Side-chain changes in a minibinder for 3-dehydroquinate dehydratase

An arginine near the end of the target chain stands out at this site on 3-dehydroquinate dehydratase. It sits on a helix beside a largely nonpolar surface, offering a 63-residue minibinder both a hydrocarbon stem and a hydrogen-bonding tip. However plausible they look, all the structures and binding effects here are computed, not measured.

Target sequence: MTVLVLNGPNLNLLGTREPEHYGSHTLADIDARLLALGKELGVAVESFQSNAEHELVGRVQQAPAAGVKFIIINPAAFTHTSVALRDALAAVQIPFIEVHLSNVIAGLGPIGYELAMRAAAVRLKASI

Starting binder: QDEDPNEPYLRYFNPKSGKLYRLPFEKLSPDEILAALSNPNPDELAEEYMALAAERRRARRRQ

Here is the predicted structure of the unmutated complex.
């Protein structure tokens, strides 16, 4: 069972640009925390970040065949501007939880990602 | 409808129902959000938590 973590444009700069505005957690820190949490909770975790809309759309389309059963996504700037990404997410019939940059600004840091991962793990509890 | 664009939240999509839920951190505790997202019947419980968040938002405005 795999949880796919998708991060949209510019999140590769998280924690290095305007840390007083966006916080100091890097995407690498968040990915590492989610991987460790996935190991603790017994789920496989894959992470992908892209600035390109078509790469995010493609990765969503590949998710069912890759065995992805839950998606955690921070679409960043694409949240309100990418109909293509929204349609791809709806089409693959995989439950997803959307997290936002506003969580980082409000000092919530990775809590949105962590809550999403814990929920995904509960929903995916082993049916092996 | 009184969404604050700076308010932190999570959004959950349930593919079985096609419903999308907004779970605000300022009106719900992390435990309440986790419970809503983890429920085997997520639409019913998420709707209860969204209604609770809306009630808490209205109560705050009256003060």
């Amino acid at each position: 069972m795999t949880v796919l973590v998708l991060n949209g444009p510019n999140l590769n700069l998280l924690g290095t640009r305007e840390p007083e505005h966006y916080g100091s957690h890097t995407l690498a820190d968040i990915d590492a925390r989610l991987l460790a949490l996935g190991k603790e909770l017994g789920v496989a975790v894959e992470s992908f970040q892209s600035n390109a809309e078509h790469e995010l759309v493609g990765r969503v389309q590949q998710a069912p065949a890759a065995g992805v059963k839950f998606i955690i996504i921070n679409p960043a700037a694409f949240t309100h501007t990418s109909v293509a990404l929204r349609d791809a997410l709806a089409a693959v019939q995989i439950p997803f939880i959307e997290v936002h940059l506003s969580n980082v600004i409000a000092g919530l840091g990775p809590i949105g990602y962590e809550l999403a991962m814990r929920a995904a793990a509960v929903r995916l509890k082993a049916s092996i | 409808q009184d969404e604050d664009p700076n308010e932190p939240y999570l959004r959950y999509f349930n593919p079985k129902s096609g419903k999308l839920y907004r779970l605000p951190f300022e009106k719900l505790s992390p435990d309440e959000i986790l419970a809503a997202l983890s429920n085997p019947n997520p639409d019913e419980l998420a709707e209860e938590y969204m209604a609770l968040a809306a009630e808490r938002r209205r109560a705050r405005r009256r003060q």

At the start, the binder's first strand runs alongside a target strand, with backbone hydrogen bonds from binder Arg11 and Phe13 to target Glu98 and Phe96. Its first helix lies against the target helix bearing Leu115, Ala119 and Val122. Every change is in the binder, and each mutant is made from, and compared with, the best design so far.

1. Can you tell me if P8L, F13L and S38D together compromise binding? Yes, predicted binding is compromised. Binder Pro8, in a loop, meets target Asn103, Ala106 and Leu108, while Phe13 rests on target Phe96 and Ser38 on target Val122. The mutant has no reliable modelled placement. Losing an aromatic ring or putting a charge beside valine could hurt, but neither is tested alone.

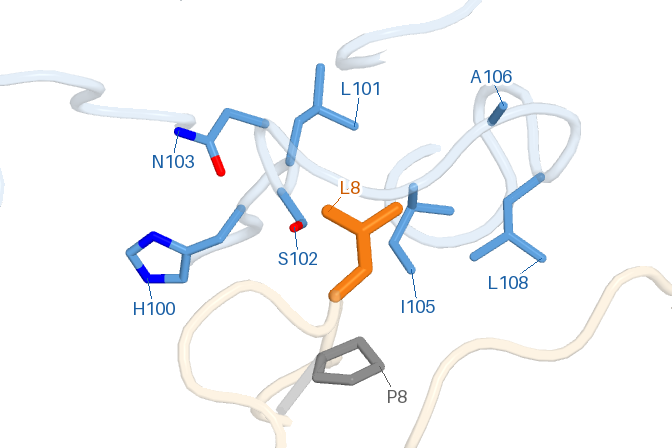
P8L is shown near target Asn103, Ala106 and Leu108, with the old side chain gray, the new one orange and target residues blue. Throughout, dashed lines are the polar contacts of just the one model drawn; the text follows the consensus of the predictions, so the two can differ.

2. Is the mutant with L10F and F13I a gain or a loss for binding? Seemingly a loss, by prediction. On the binder's first strand, Leu10 nestles against target Ile97, Val99 and Gly112. Phenylalanine may crowd that spot, and isoleucine may cover target Phe96 less well than a flat ring, though the complex is too uncertain to show either.

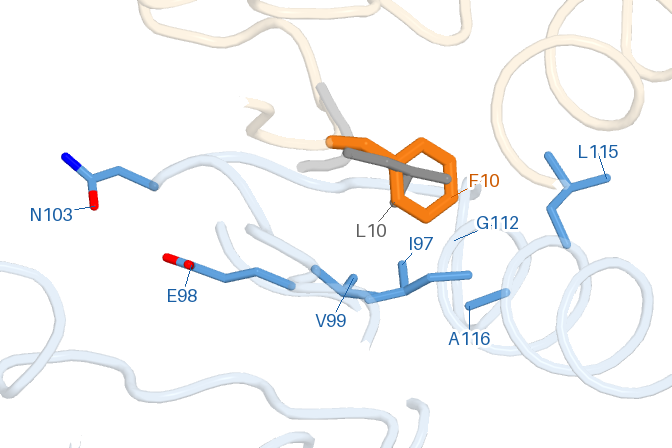
L10F is shown with target Ile97, Val99 and Gly112.

3. Does L10K weaken or strengthen the association with the target? It weakens the predicted association. No dependable structure emerges, but this single change isolates binder position 10. Lysine would bring a charge among target Ile97, Val99 and Gly112, where it probably sheds water without gaining a partner.

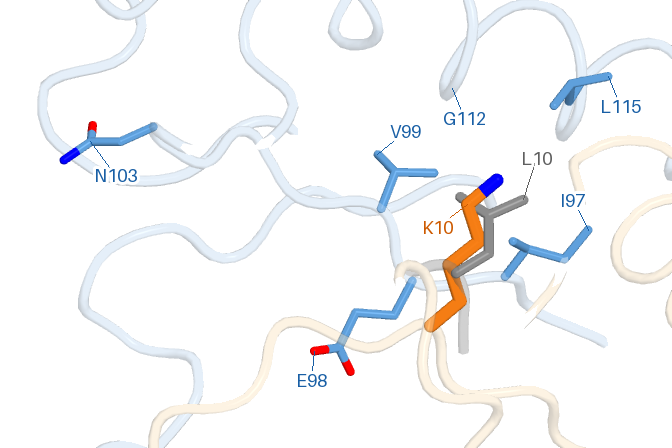
L10K is shown with target Ile97, Val99 and Leu115.

4. Do L37F and N39Y make this a weaker binder? No, predicted binding is about the same, so the starting design stays. In the binder's first helix, Phe37 keeps leucine's contacts with target Ile97 and Ala119 and reaches target Arg123, which hydrogen-bonds to the backbone of binder residues 37 and 39. Binder Ile33 gains target Leu115, but Pro30 loses target Ile111 and Ser38 loses target Val122, perhaps cancelling the benefit.

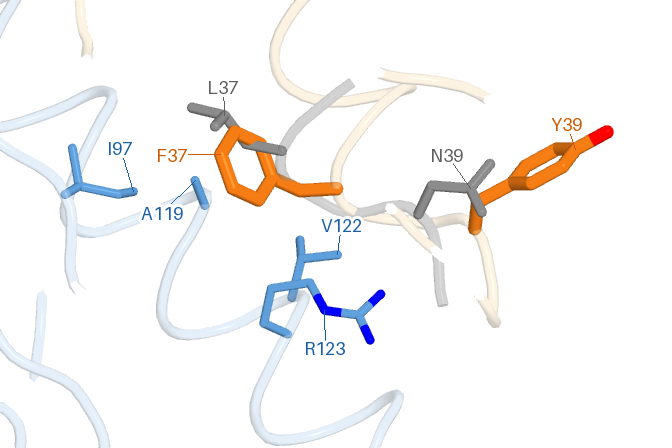
L37F and N39Y are shown with target Ile97, Ala119, Val122 and Arg123.

5. Do L20M and S38T strengthen the binder's hold? Yes, predicted binding strengthens, and this becomes the best design so far. On the binder's second strand, Met20 reaches target Phe96, whereas leucine has no lasting contact. Binder Thr38, a methyl group larger than serine, touches target Ala119 as well as Val122, and binder Tyr9 gains backbone pairing with target His100. Both changes add nonpolar contact, so either may be responsible.

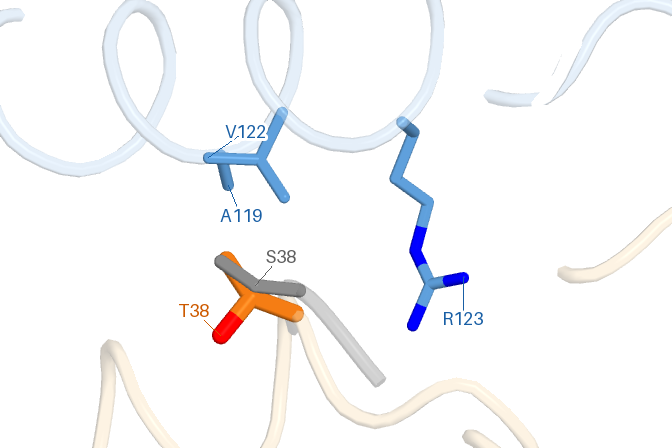
S38T is shown with target Ala119, Val122 and Arg123.

6. Do N6L, I33L and L37Y compromise binding? Yes, predicted binding suffers severely. Beforehand, binder Asn6 makes a backbone hydrogen bond with target Ser102, Ile33 meets target Leu115, and Leu37 meets target Ile97 and Ala119. The mutant cannot be placed with confidence. Since phenylalanine is tolerated at 37 in mutant 4, tyrosine's hydroxyl is a suspect, as are the other two changes.

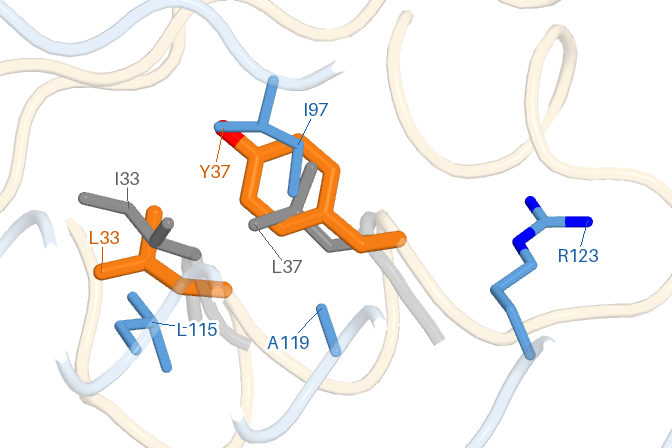
L37Y and I33L are shown with target Ile97, Leu115 and Ala119.

7. Would you call Y9A with F25L and N39S a gain or a loss? Seemingly neither: the prediction is a wash, and the changes are not kept. Binder Ala9 loses tyrosine's packing and backbone pairing with target His100. In the binder's loops, Leu25 only grazes target Leu115, where phenylalanine covers Ile111, Gly112 and Leu115, and Ser39 retains the backbone bond to target Arg123. Either the lost contacts matter little or the changes offset each other.

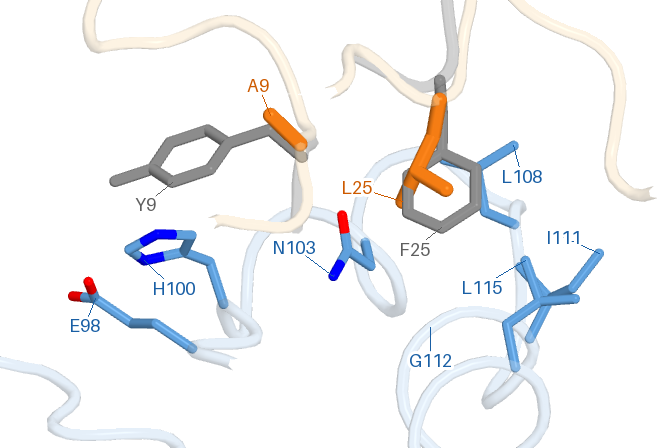
Y9A and F25L are shown with target His100, Ile111 and Leu115.

8. Do F13R and A36L weaken or strengthen the association? They are predicted to weaken it. Binder Arg13 loses both the packing and the backbone pairing with target Phe96, and nearby Tyr12 and Pro15 give up target Phe70, Gln93 and Ile94. Binder position 36 has little contact before or after, so a loosened strand end is the likelier cause.

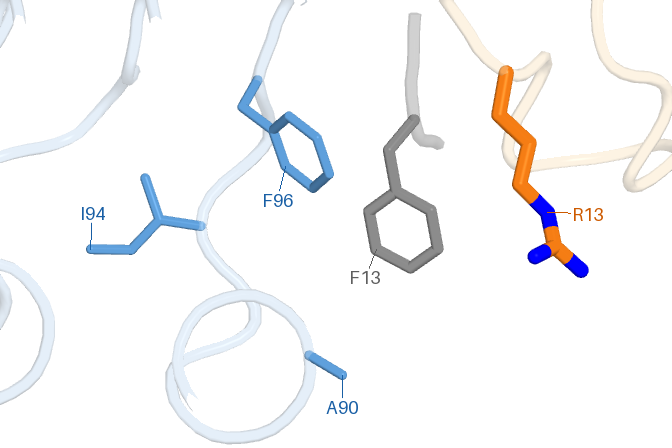
F13R is shown with target Ala90, Ile94 and Phe96.

9. Do F25S, N39S and P42V make this a weaker binder? No, a far stronger one by prediction, and all three carry forward. Binder Ser25 abandons phenylalanine's contacts, while Ser39 and Val42, the latter in the second helix, engage target Arg123 as their predecessors do. Binder Tyr12 gains a hydrogen bond to that arginine, and Leu10 shifts from target Gly112 to Ala116. The binder may seat better, but the contacts neither explain so large a gain nor single out one change.

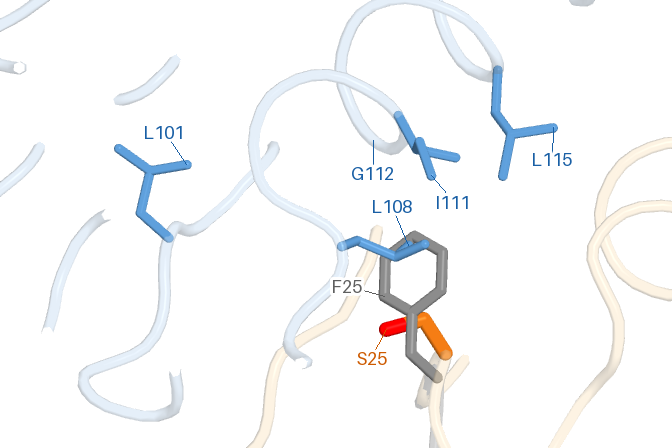
F25S is shown with target Ile111, Gly112 and Leu115.

10. Do Y9R, S25N and P30I strengthen the binder's hold? No, predicted binding gets far weaker. Binder Tyr9 packs and hydrogen-bonds with target His100, Pro30 leans on target Leu115, and Ser25 has no regular partner. No trustworthy complex results. Arginine may suit the histidine poorly, or the binder's first helix may miss proline's rigidity.

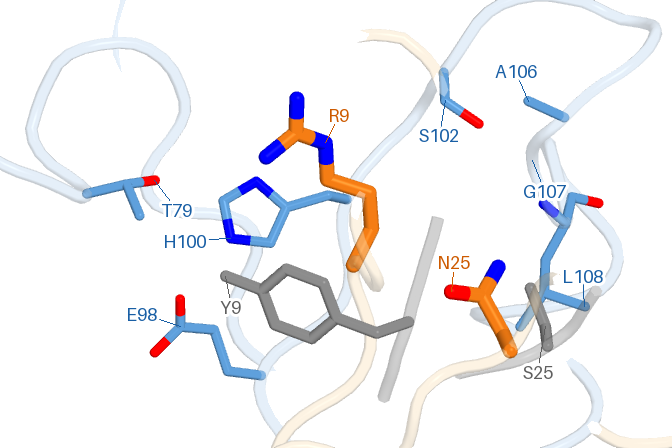
Y9R and S25N are shown with target Glu98, His100 and Leu108.

11. Can you tell me if L10F, Y12E and E26S compromise binding? They do, and the predicted loss is large. Binder Tyr12 lies against target Phe70, Ile97 and Arg123, whereas loop residue Glu26 merely brushes target Val104. The new arrangement is uncertain. Glutamate at 12 could attract the arginine but would put charge on a nonpolar patch, and phenylalanine may again fit poorly at 10.

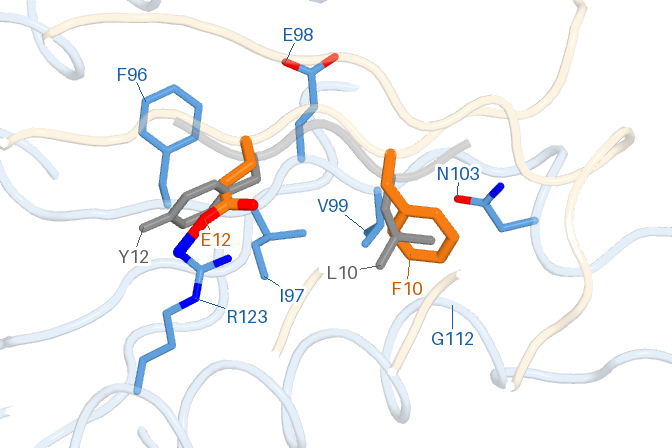
L10F and Y12E are shown with target Ile97, Val99 and Arg123.

12. Is L10W with P30Y a gain or a loss, in your view? Seemingly a heavy loss in computed binding. Binder Trp10 keeps target Val99 but trades Ile97 and Ala116 for Asn103, Gly112 and Leu115. Binder Tyr30 touches target Ile111 as well as Leu115. The wider contact does not help, perhaps because bulky rings keep the surfaces from settling together.

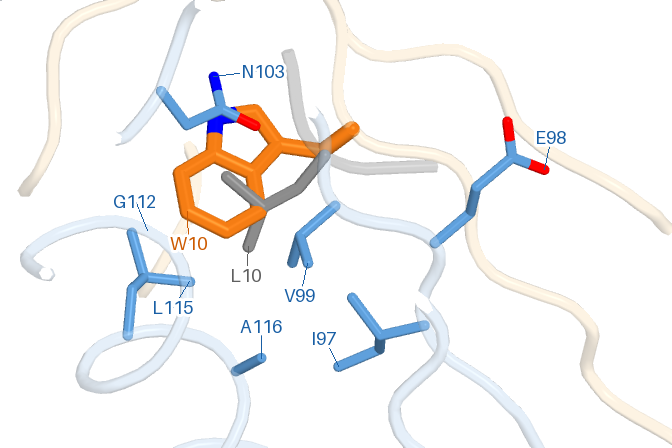
L10W is shown with target Ile97, Val99, Gly112 and Leu115.

13. Do R11H and L34K weaken or strengthen the association? They greatly weaken the predicted association, leaving no credible placement. Binder Arg11 forms a salt bridge with target Glu98, despite the like charge of target Arg86 nearby, and the shorter, mostly neutral histidine is unlikely to preserve it. Binder Leu34 rests on target Arg118 and Ala119, where lysine could be repelled. Either change might suffice.

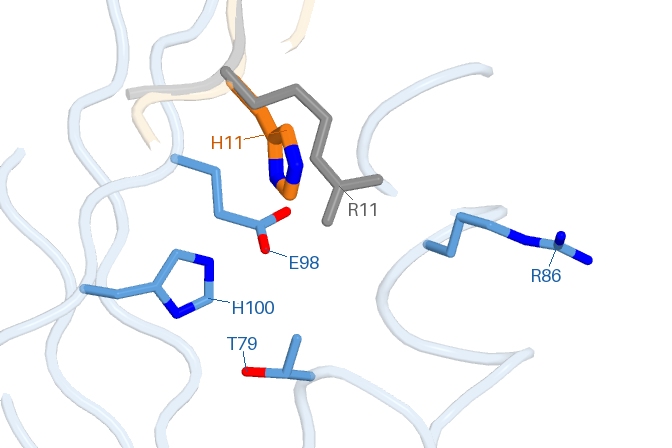
R11H is shown with target Arg86, Glu98 and His100.

14. Do P8V, Y9F and K16F make this a weaker binder? Yes, it is expected to be far weaker. Binder Pro8 touches target Ser102, Tyr9 engages target His100, and loop residue Lys16 skims target Ser127 and Ile128. The new contacts are unresolved. Phenylalanine lacks tyrosine's hydroxyl, but mutant 7 tolerates even alanine at 9, so losing proline's restraint on the loop may matter more.

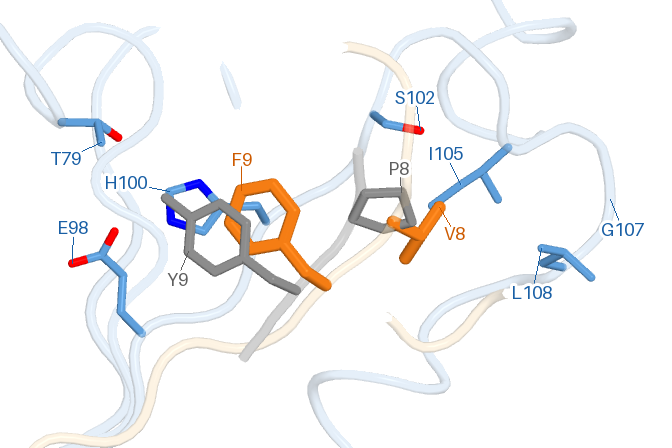
Y9F and P8V are shown with target His100 and Ser102.

15. Do P8Q, Y9M and F13M strengthen the binder's hold? No, computed binding falls steeply, and the binder finds no convincing position. Rings that meet target Ser102, His100 and Phe96 all give way to flexible chains. That may loosen both ends of the binder's first strand, although the blame cannot be divided.

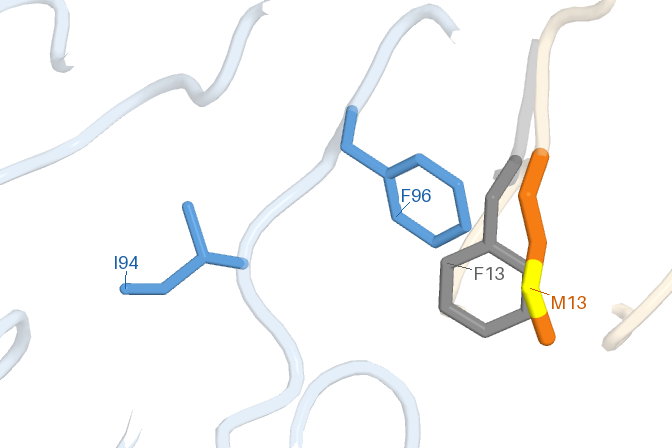
F13M is shown with target Ile94 and Phe96.

16. Does K27L compromise binding? It doesn't; it strengthens predicted binding and joins the best design so far. Neither lysine nor leucine at this binder loop position stays in touch with the target, and binder Leu10 loses target Val99. The contacts do not explain the gain, which may reflect altered charge or loop shape.

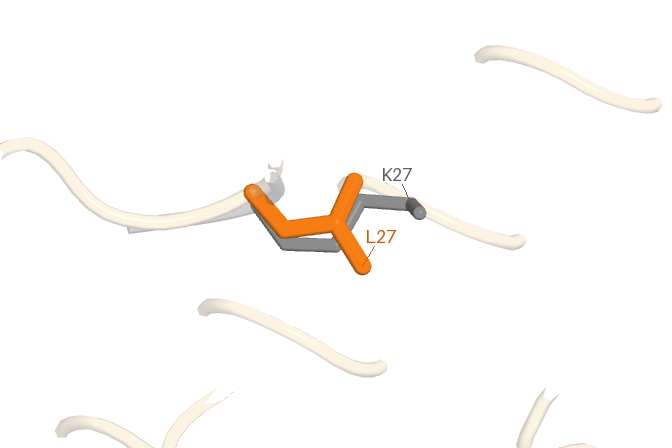
K27L is shown with no target residue close enough to draw.

17. Are N6L, Y9Q and R11L together a gain or a loss? Seemingly a large loss, as modelled. Binder Leu11 keeps the backbone pairing and packing with target Glu98 but cannot form the salt bridge. Binder Gln9 loses its grip on target His100, and position 6 has little contact either way. Alongside mutant 13, this suggests that the salt bridge matters, without isolating it.

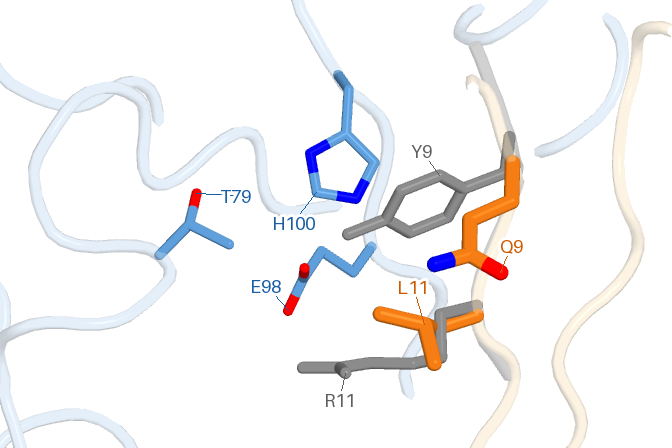
R11L and Y9Q are shown with target Thr79, Glu98 and His100.

18. Does V42D weaken or strengthen the association? It sharply weakens the predicted association. Binder Val42 lies against target Arg123, and although aspartate might seem a natural partner for arginine, it makes no persistent target contact. Binder Leu10 and Leu34 also lose target Leu115. Since proline and valine both pack here, the position apparently suits a compact nonpolar side chain.

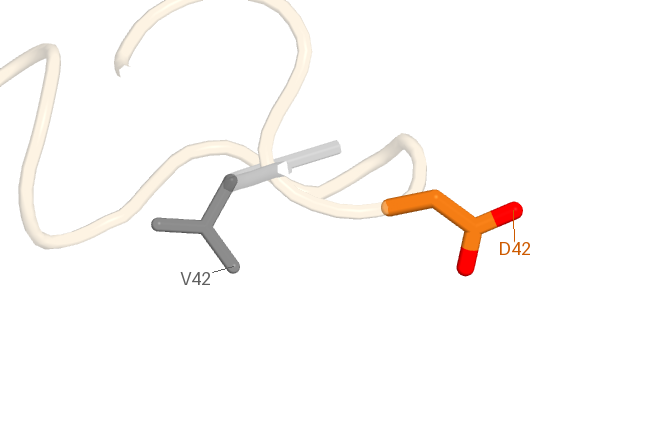
V42D is shown with the old binder laid onto the new pose and no target residue close enough to draw.

The best design overall is mutant 16, which carries L20M, F25S, K27L, S38T, N39S and P42V and is predicted to bind far better than the start.

Final binder: QDEDPNEPYLRYFNPKSGKMYRLPSELLSPDEILAALTSPNVDELAEEYMALAAERRRARRRQ

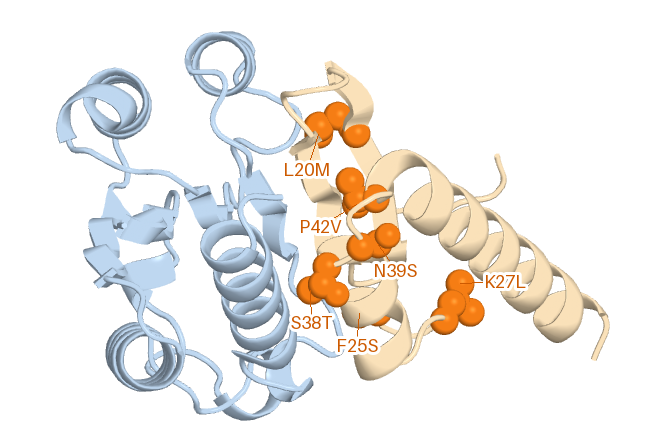
The whole final complex is shown with the target pale blue, the binder pale orange and side chains that differ from the start as orange spheres.

The predictions favor a binder strand whose backbone pairs with target Phe96, Glu98 and His100. Along it, they favor leucine at 10 for the nonpolar patch, arginine at 11 for target Glu98, tyrosine at 12 for target Phe70, Ile97 and Arg123, and phenylalanine at 13 for target Phe96, which binder Met20 also reaches. Binder Pro8 and Tyr9 seem worth keeping, on less direct evidence.

Against the target helix, they favor nonpolar side chains at binder positions 30, 33, 34 and 37, with threonine at 38. Target Arg123 is met by the binder's backbone at 37 and 39 and by valine at 42. In the binder's loop, position 25 needs no ring, and leucine outranks lysine at 27. The clearest things to avoid are lysine at 10 and aspartate at 42, while the combined changes also argue against large rings at 10 and against replacing binder Arg11, Tyr12 or Phe13.